The target is 4a-hydroxytetrahydrobiopterin dehydratase from Cytophagia.

Target sequence: MMWETKENKLYKKFKFADFTQAIKFINQIAELANLVNHHPSILNNYNVVEIWLCTHDDNNQITAKDHELANMINEIK

Starting nanobody, numbered sequentially along the chain: QVQLVESGGGLVQAGGSLRLACIASGRTDSISLYAWFRQAPGKEREFVAAIFWSSGNTYYGESVKGRFTISRDNAKNTVYLQMNRLKPEDTAVYFCAALRNVGTEGRKSENYTFWGQGTQVTVSS

Predicted starting complex, target first:
Amino acid sequence: MMWETKENKLYKKFKFADFTQAIKFINQIAELANLVNHHPSILNNYNVVEIWLCTHDDNNQITAKDHELANMINEIK
Amino acid sequence: QVQLVESGGGLVQAGGSLRLACIASGRTDSISLYAWFRQAPGKEREFVAAIFWSSGNTYYGESVKGRFTISRDNAKNTVYLQMNRLKPEDTAVYFCAALRNVGTEGRKSENYTFWGQGTQVTVSS
Repeated sequence: MMWETKENKLYKKFKFADFTQAIKFINQIAELANLVNHHPSILNNYNVVEIWLCTHDDNNQITAKDHELANMINEIK
Repeated sequence: QVQLVESGGGLVQAGGSLRLACIASGRTDSISLYAWFRQAPGKEREFVAAIFWSSGNTYYGESVKGRFTISRDNAKNTVYLQMNRLKPEDTAVYFCAALRNVGTEGRKSENYTFWGQGTQVTVSS
């Protein structure tokens, strides 16, 4: 599933085998977000993680920072 | 106070390998991110690789991805950079850097607090 635009945010939903794998994924996102100093909204229900990306400083619009983080998240295995 | 000391630089032929080491000492218990940067003559410092200390997860600059490997030895407080398939373009002074606070961009050299003195790597054709 590709990142989609939803109410001026990039959105993607990820599904994992279990809760442990979902939390592992969230922790890797946290490291990436800190590395690039750009942080997503994250919702986790059991084995499902939903991610929203936008830039608060730019009137909650999608920017190059959001696209960069989205691409890096796609590379997490 | 944190001190970083690099070693392992030298002269190598293109296609060759080198392994750099960075020994950290002092108050290292709160360091969250170690990185290698490099600086070629007349250029700005370029991000090479980073490793998060607690997780061991690694991140690389595009120009070195697939060729360089950053790693750590917790017992020795040492960070390594294994450089394979070296090219003349990799010629630079390589610096080890460390960051306590991850709330800043970790690929930008100006955000790092602690720095080593650098070690020269020269790749001849």

All structures and binding outcomes here come from computation, and none has been measured.

With the starting nanobody as the parent, what follows from S55G + V102G + G103V, in CDR2 and CDR3?

Prediction: The mutant ranks lower, and the parent is kept. CDR2 loses a hydroxyl, while a branched valine and a flexible glycine trade places in CDR3. Neither design is placed reliably on the target, so contacts cannot explain the drop.

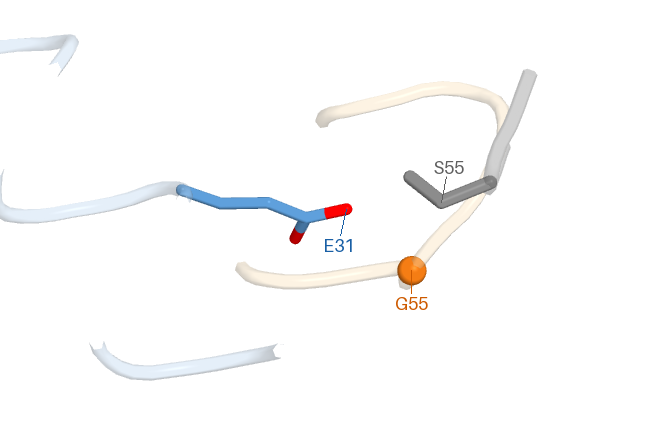
S55G is shown with target E31, with the old side chain gray, the new one orange and target residues blue. These views use one predicted model apiece and draw its polar contacts as dashes; the discussion ignores those that don't recur across predictions.

How does F52K + V102Y + G106M compare with the parent?

Prediction: Computed binding goes down, so the parent stays. A positive charge replaces an aromatic ring in CDR2, and two CDR3 positions grow bulkier. The binding geometry remains uncertain, leaving the cause open.

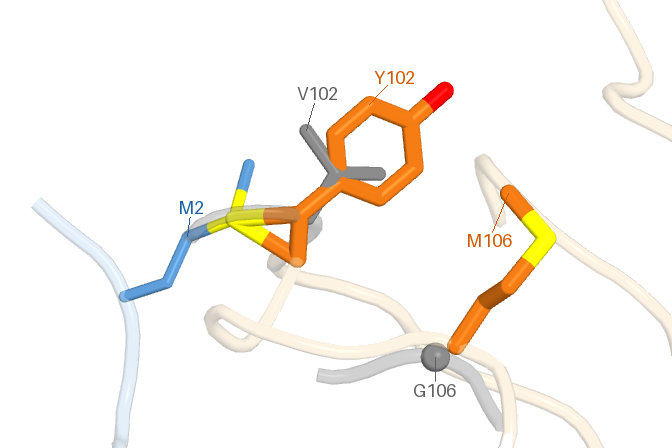
V102Y + G106M appears with target M2, the parent overlaid on the mutant's pose.

What does N57K + G106I do?

Prediction: It is predicted to destabilize the complex and is set aside. A short CDR2 amide becomes a long, charged side chain, and a CDR3 glycine gives way to a more restrictive isoleucine. There is no dependable interface to interpret.

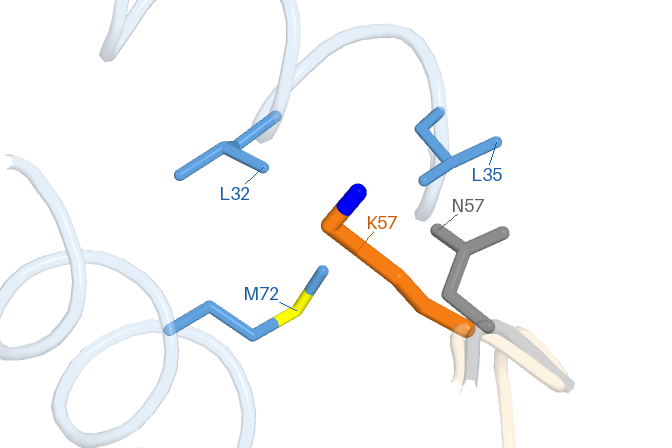
N57K appears with target L32, L35 and M72, the parent overlaid on the mutant's pose.

Where does S55R + Y59N, both in CDR2, rank?

Prediction: It ranks lower, and neither substitution is kept. The loop gains a large cation and exchanges an aromatic ring for a small amide, but its placement is too uncertain to identify a lost contact.

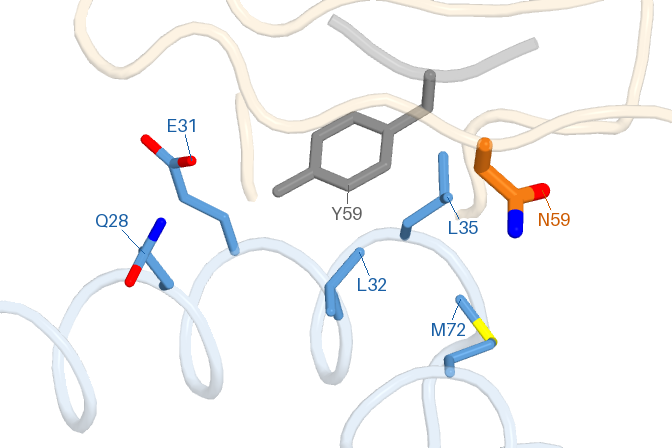
Y59N is shown with target Q28, E31, L32, L35 and M72.

What happens with E105N + R107P in CDR3?

Prediction: Computed binding goes down, and the parent stands. Two opposite charges disappear, and proline constrains the backbone. Without a trustworthy structure of the complex, the reason is unresolved.

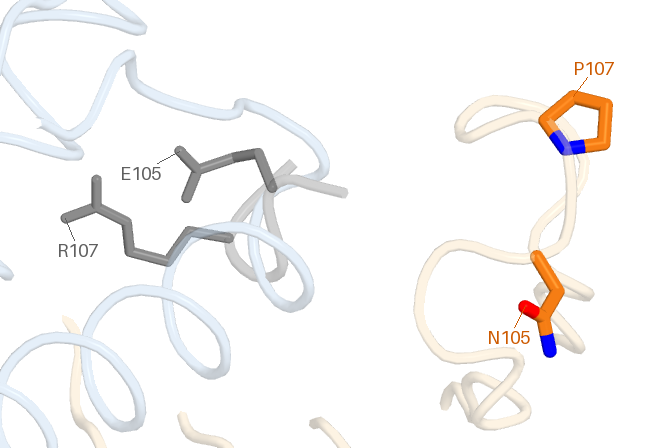
E105N + R107P is shown with the parent overlaid on the mutant's pose and no target residue near enough to draw.

How does the CDR3 pair V102Q + R107K fare?

Prediction: It ranks about level with the parent and is not adopted. Binder position 102 turns polar, while 107 stays positive. How the nanobody sits on the target is still unclear.

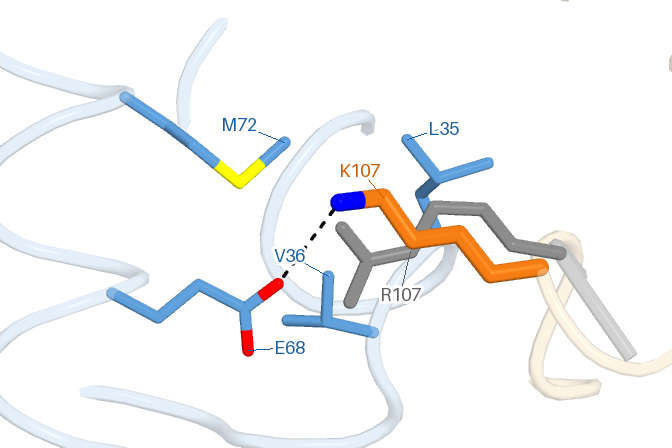
R107K is shown with target L35, V36, E68 and M72.

What is the effect of F52A + S55Y + R107N?

Prediction: Computed binding is essentially unchanged, and the parent remains. CDR2 loses one aromatic ring and gains another, while CDR3 loses a charge. With no reliable contacts, neutral substitutions cannot be told from ones that cancel out.

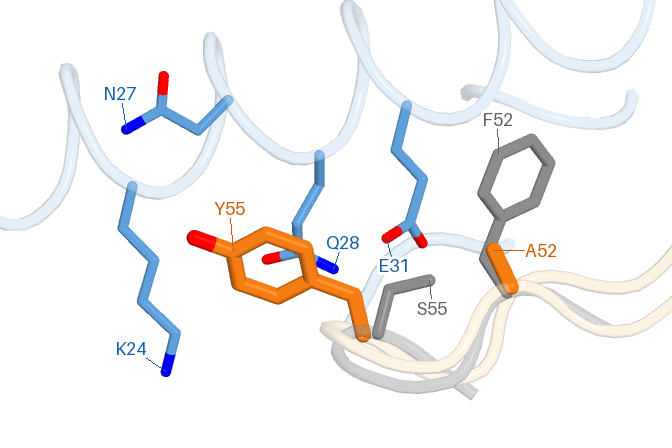
F52A + S55Y appears with target K24, N27, Q28 and E31, the parent overlaid on the mutant's pose.

What does G106A + K108I, in CDR3, do to the complex?

Prediction: It is predicted to stabilize the complex, and this mutant becomes the parent. The nanobody now has a well-defined position. Binder A106 rests against L35 on a target helix, and their backbones share a hydrogen bond. Alanine's methyl group suits a leucine neighbour and may steady the loop. Binder I108 makes no consistent contact, but the substitutions came together, so neither can take sole credit.

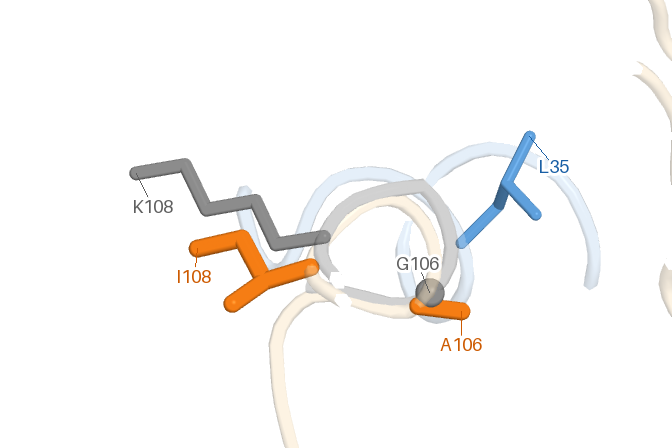
G106A + K108I is shown with target L35.

How does F52V + N57Q, in CDR2, compare with this parent?

Prediction: It ranks far lower and is discarded. In the parent, binder F52 lies against target E31 and L35, while binder N57 touches and hydrogen-bonds to target E31. The mutant can no longer be placed reliably. Valine may be too small to replace the ring, or glutamine's extra carbon may misalign the amide.

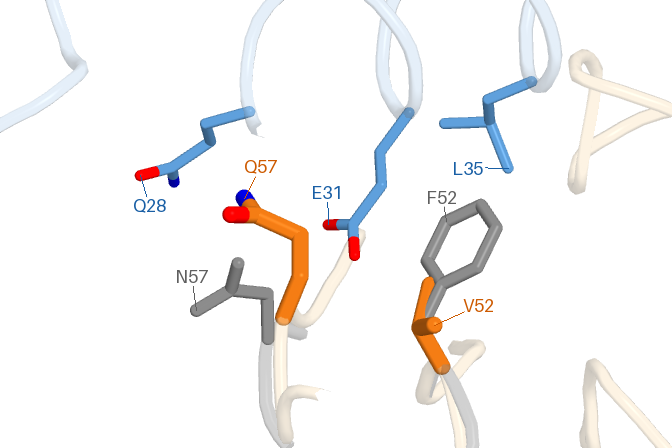
F52V + N57Q appears with target Q28, E31 and L35, the mutant overlaid on the parent's pose.

What follows from V102W + E105D in CDR3?

Prediction: Computed binding goes up sharply, making this mutant the parent. Binder position 102 still meets target N34, now with a broad ring, and binder 105 still meets target V36, with a shorter acid.

Elsewhere, the backbone of binder G103 gains a hydrogen bond to target loop residue N37, and binder R107 settles against target L35. Binder Y59 gives up a hydrogen bond to target E31 and gains contact with target M72. The pair seems to improve the fit of both loops, though its members' contributions cannot be separated.

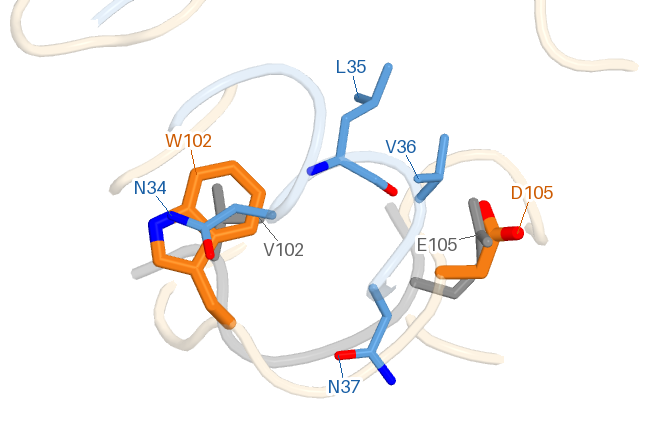
V102W + E105D is shown with target N34, L35, V36 and N37.

Where does W102V + A106G, restoring two starting residues, rank?

Prediction: It ranks far lower, so the parent is retained. The nanobody binds in a different pose. Binder position 102 leaves target N34 for K24 and Q28. Binder 106 loses its packing and backbone hydrogen bond with target L35, and only grazes target K24. This suggests that tryptophan, alanine or both help hold CDR3 in place.

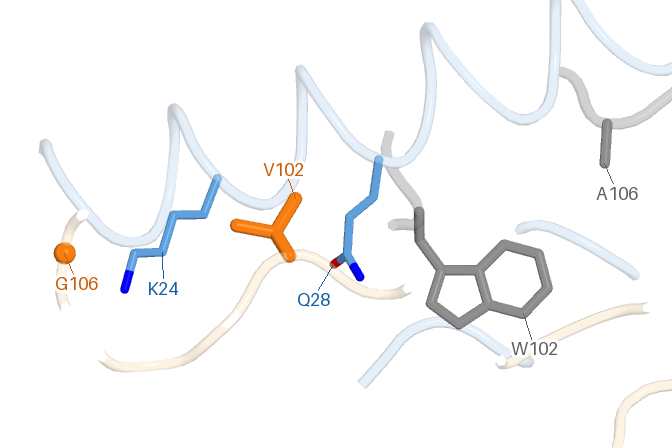
W102V + A106G appears with target K24 and Q28, the parent overlaid on the mutant's pose.

What happens with S32K + T58A + S109A, one substitution in each CDR?

Prediction: The mutant ranks higher, and all three are carried forward. None of these binder positions consistently touches the target before or after, so contacts do not explain the gain. The added charge or the two lost hydroxyls might act indirectly, through electrostatics or loop shape.

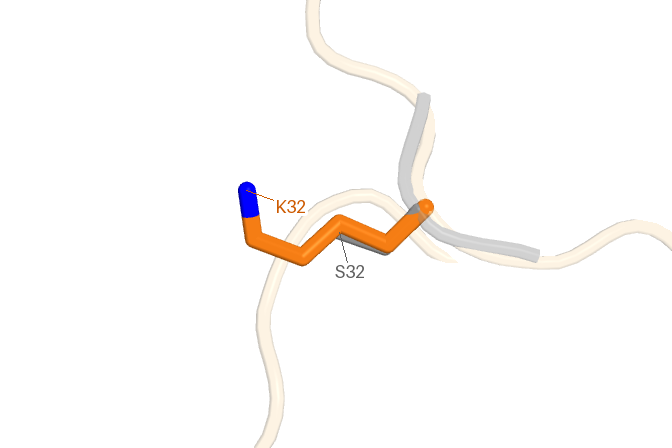
S32K is shown with no target residue near enough to draw.

How does F52R + Y59M + D105W, spanning CDR2 and CDR3, fare?

Prediction: It is predicted to destabilize the complex greatly, and the parent stays. In the parent, binder F52 covers target E31 and L35, binder Y59 lies against target L35 and M72, and binder D105 meets target V36. The mutant has no dependable placement. Losing both rings may strip the packing around target L35, and tryptophan may crowd a site that held a short acid.

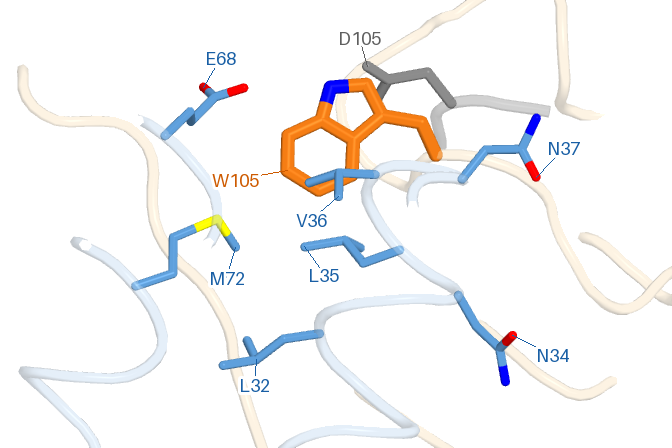
D105W appears with target L32, N34, L35, V36, N37, E68 and M72, the mutant overlaid on the parent's pose.

What is the effect of G103P + D105N in CDR3?

Prediction: Computed binding goes down steeply, and the pair is dropped. Binder position 103 loses its backbone hydrogen bond to target N37 and merely brushes target N34. Binder N105 skims target L35, V36 and N37, where aspartate sat against V36.

Binder R107 also loses contact with target L35, and binder Y59 trades target M72 for a hydrogen bond to target E31. Proline, rigid and lacking a backbone NH, may disrupt a conformation that glycine allows, although the lost charge could also matter.

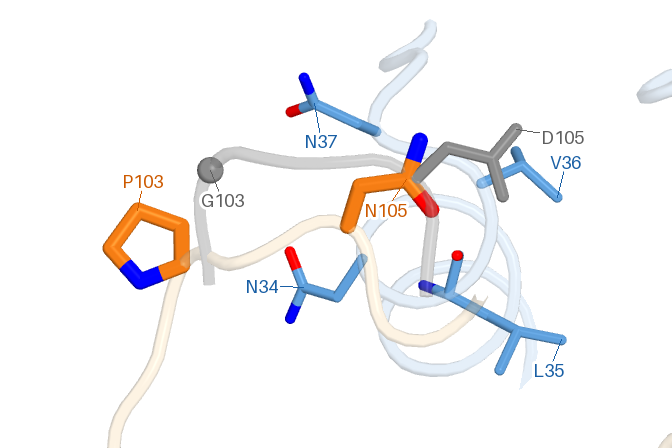
G103P + D105N is shown with target N34, L35, V36 and N37.

Where does Y59I + R107A, in CDR2 and CDR3, rank?

Prediction: It ranks far below the parent, which is kept. Binder R107 had lain along target L35 and V36 while forming a salt bridge with target E68, and alanine has neither that reach nor that charge. Isoleucine removes the ring that met target L35 and M72. Either loss could explain why the mutant's position becomes uncertain.

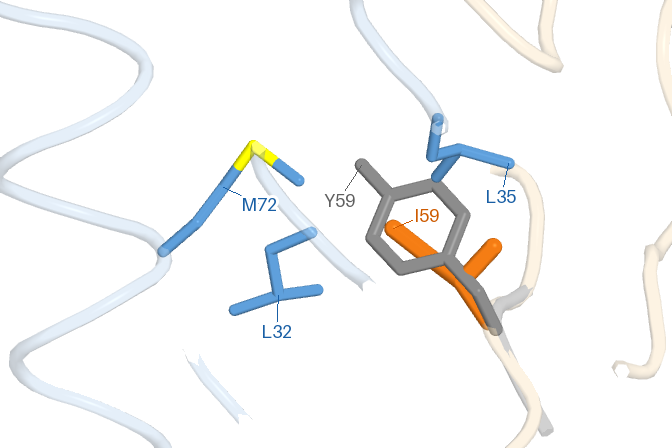
Y59I appears with target L32, L35 and M72, the mutant overlaid on the parent's pose.

What does G103Y + D105Y, in CDR3, do?

Prediction: It is predicted to destabilize the complex severely, leaving the parent in place. These small binder residues had supplied a backbone hydrogen bond to target N37 and contact with target V36. With two tyrosines, no clear binding mode emerges, perhaps because the loop runs too close to the target to accommodate them.

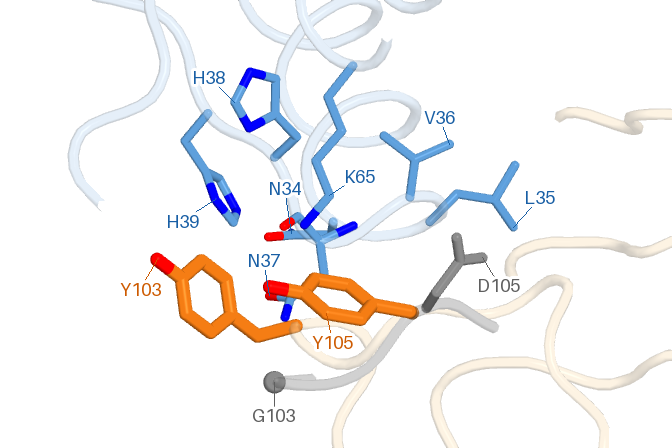
G103Y + D105Y appears with target N34 through H39 and target K65, the mutant overlaid on the parent's pose.

How does F52Y + T104K, in CDR2 and CDR3, compare with the parent?

Prediction: Computed binding goes down by a wide margin, and neither substitution is kept. Binder Y52 hydrogen-bonds to the backbone of target E31 and L35 and still leans on E31, but loses phenylalanine's packing against L35. Binder Y59 again exchanges target M72 for a hydrogen bond to target E31.

The new hydrogen bonds may be poor compensation for the lost nonpolar contact. Binder position 104 only skims target N34, L35 and N37 in either design, but its new charge cannot be ruled out as a cause.

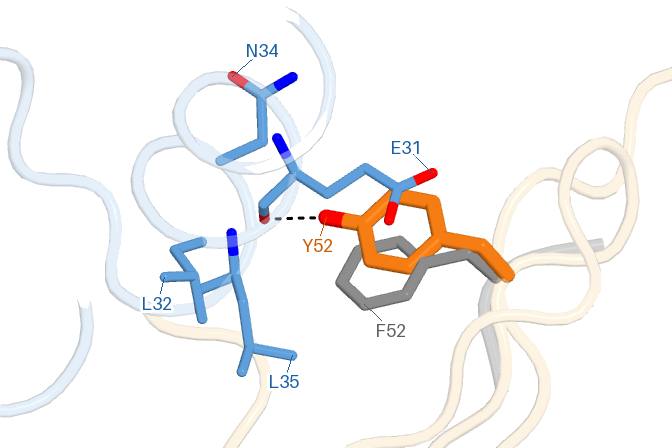
F52Y is shown with target E31, L32, N34 and L35.

The best design overall carries S32K + T58A + V102W + E105D + G106A + K108I + S109A. It ranks far higher than the start, and its interface is predicted with confidence.

Final sequence: QVQLVESGGGLVQAGGSLRLACIASGRTDSIKLYAWFRQAPGKEREFVAAIFWSSGNAYYGESVKGRFTISRDNAKNTVYLQMNRLKPEDTAVYFCAALRNWGTDARIAENYTFWGQGTQVTVSS

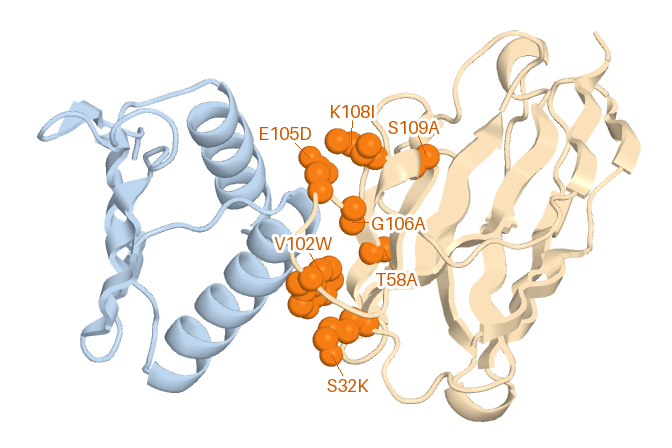
The whole final complex shows the target in pale blue, the binder in pale orange and side chains that differ from the start as orange spheres.

For this target, the predictions favor a binder that surrounds the helical residue L35 with nonpolar surface. Binder L33, F52, Y59, A106 and R107 all contribute, with Y59 also reaching target M72. That points to aromatic rings at binder positions 52 and 59, a small alanine at 106, and a long cation at 107 that can lie along target L35 and V36 and pair with target E68.

Around this core, they favor short polar side chains at binder S55 and N57, both hydrogen-bonded to target E31, and a positive charge at binder framework K65, paired with target E75. In CDR3, the preferred combination sets a broad W102 against target N34, a flexible G103 beside target N37 and a short acidic D105 against target V36.

Although every substitution was tested alongside others, the predictions argue against removing the CDR2 rings, shortening binder R107, or putting proline or bulky rings into the binder's 103 to 105 stretch. They also disfavor trading contact with target L35 or M72 for extra hydrogen bonds.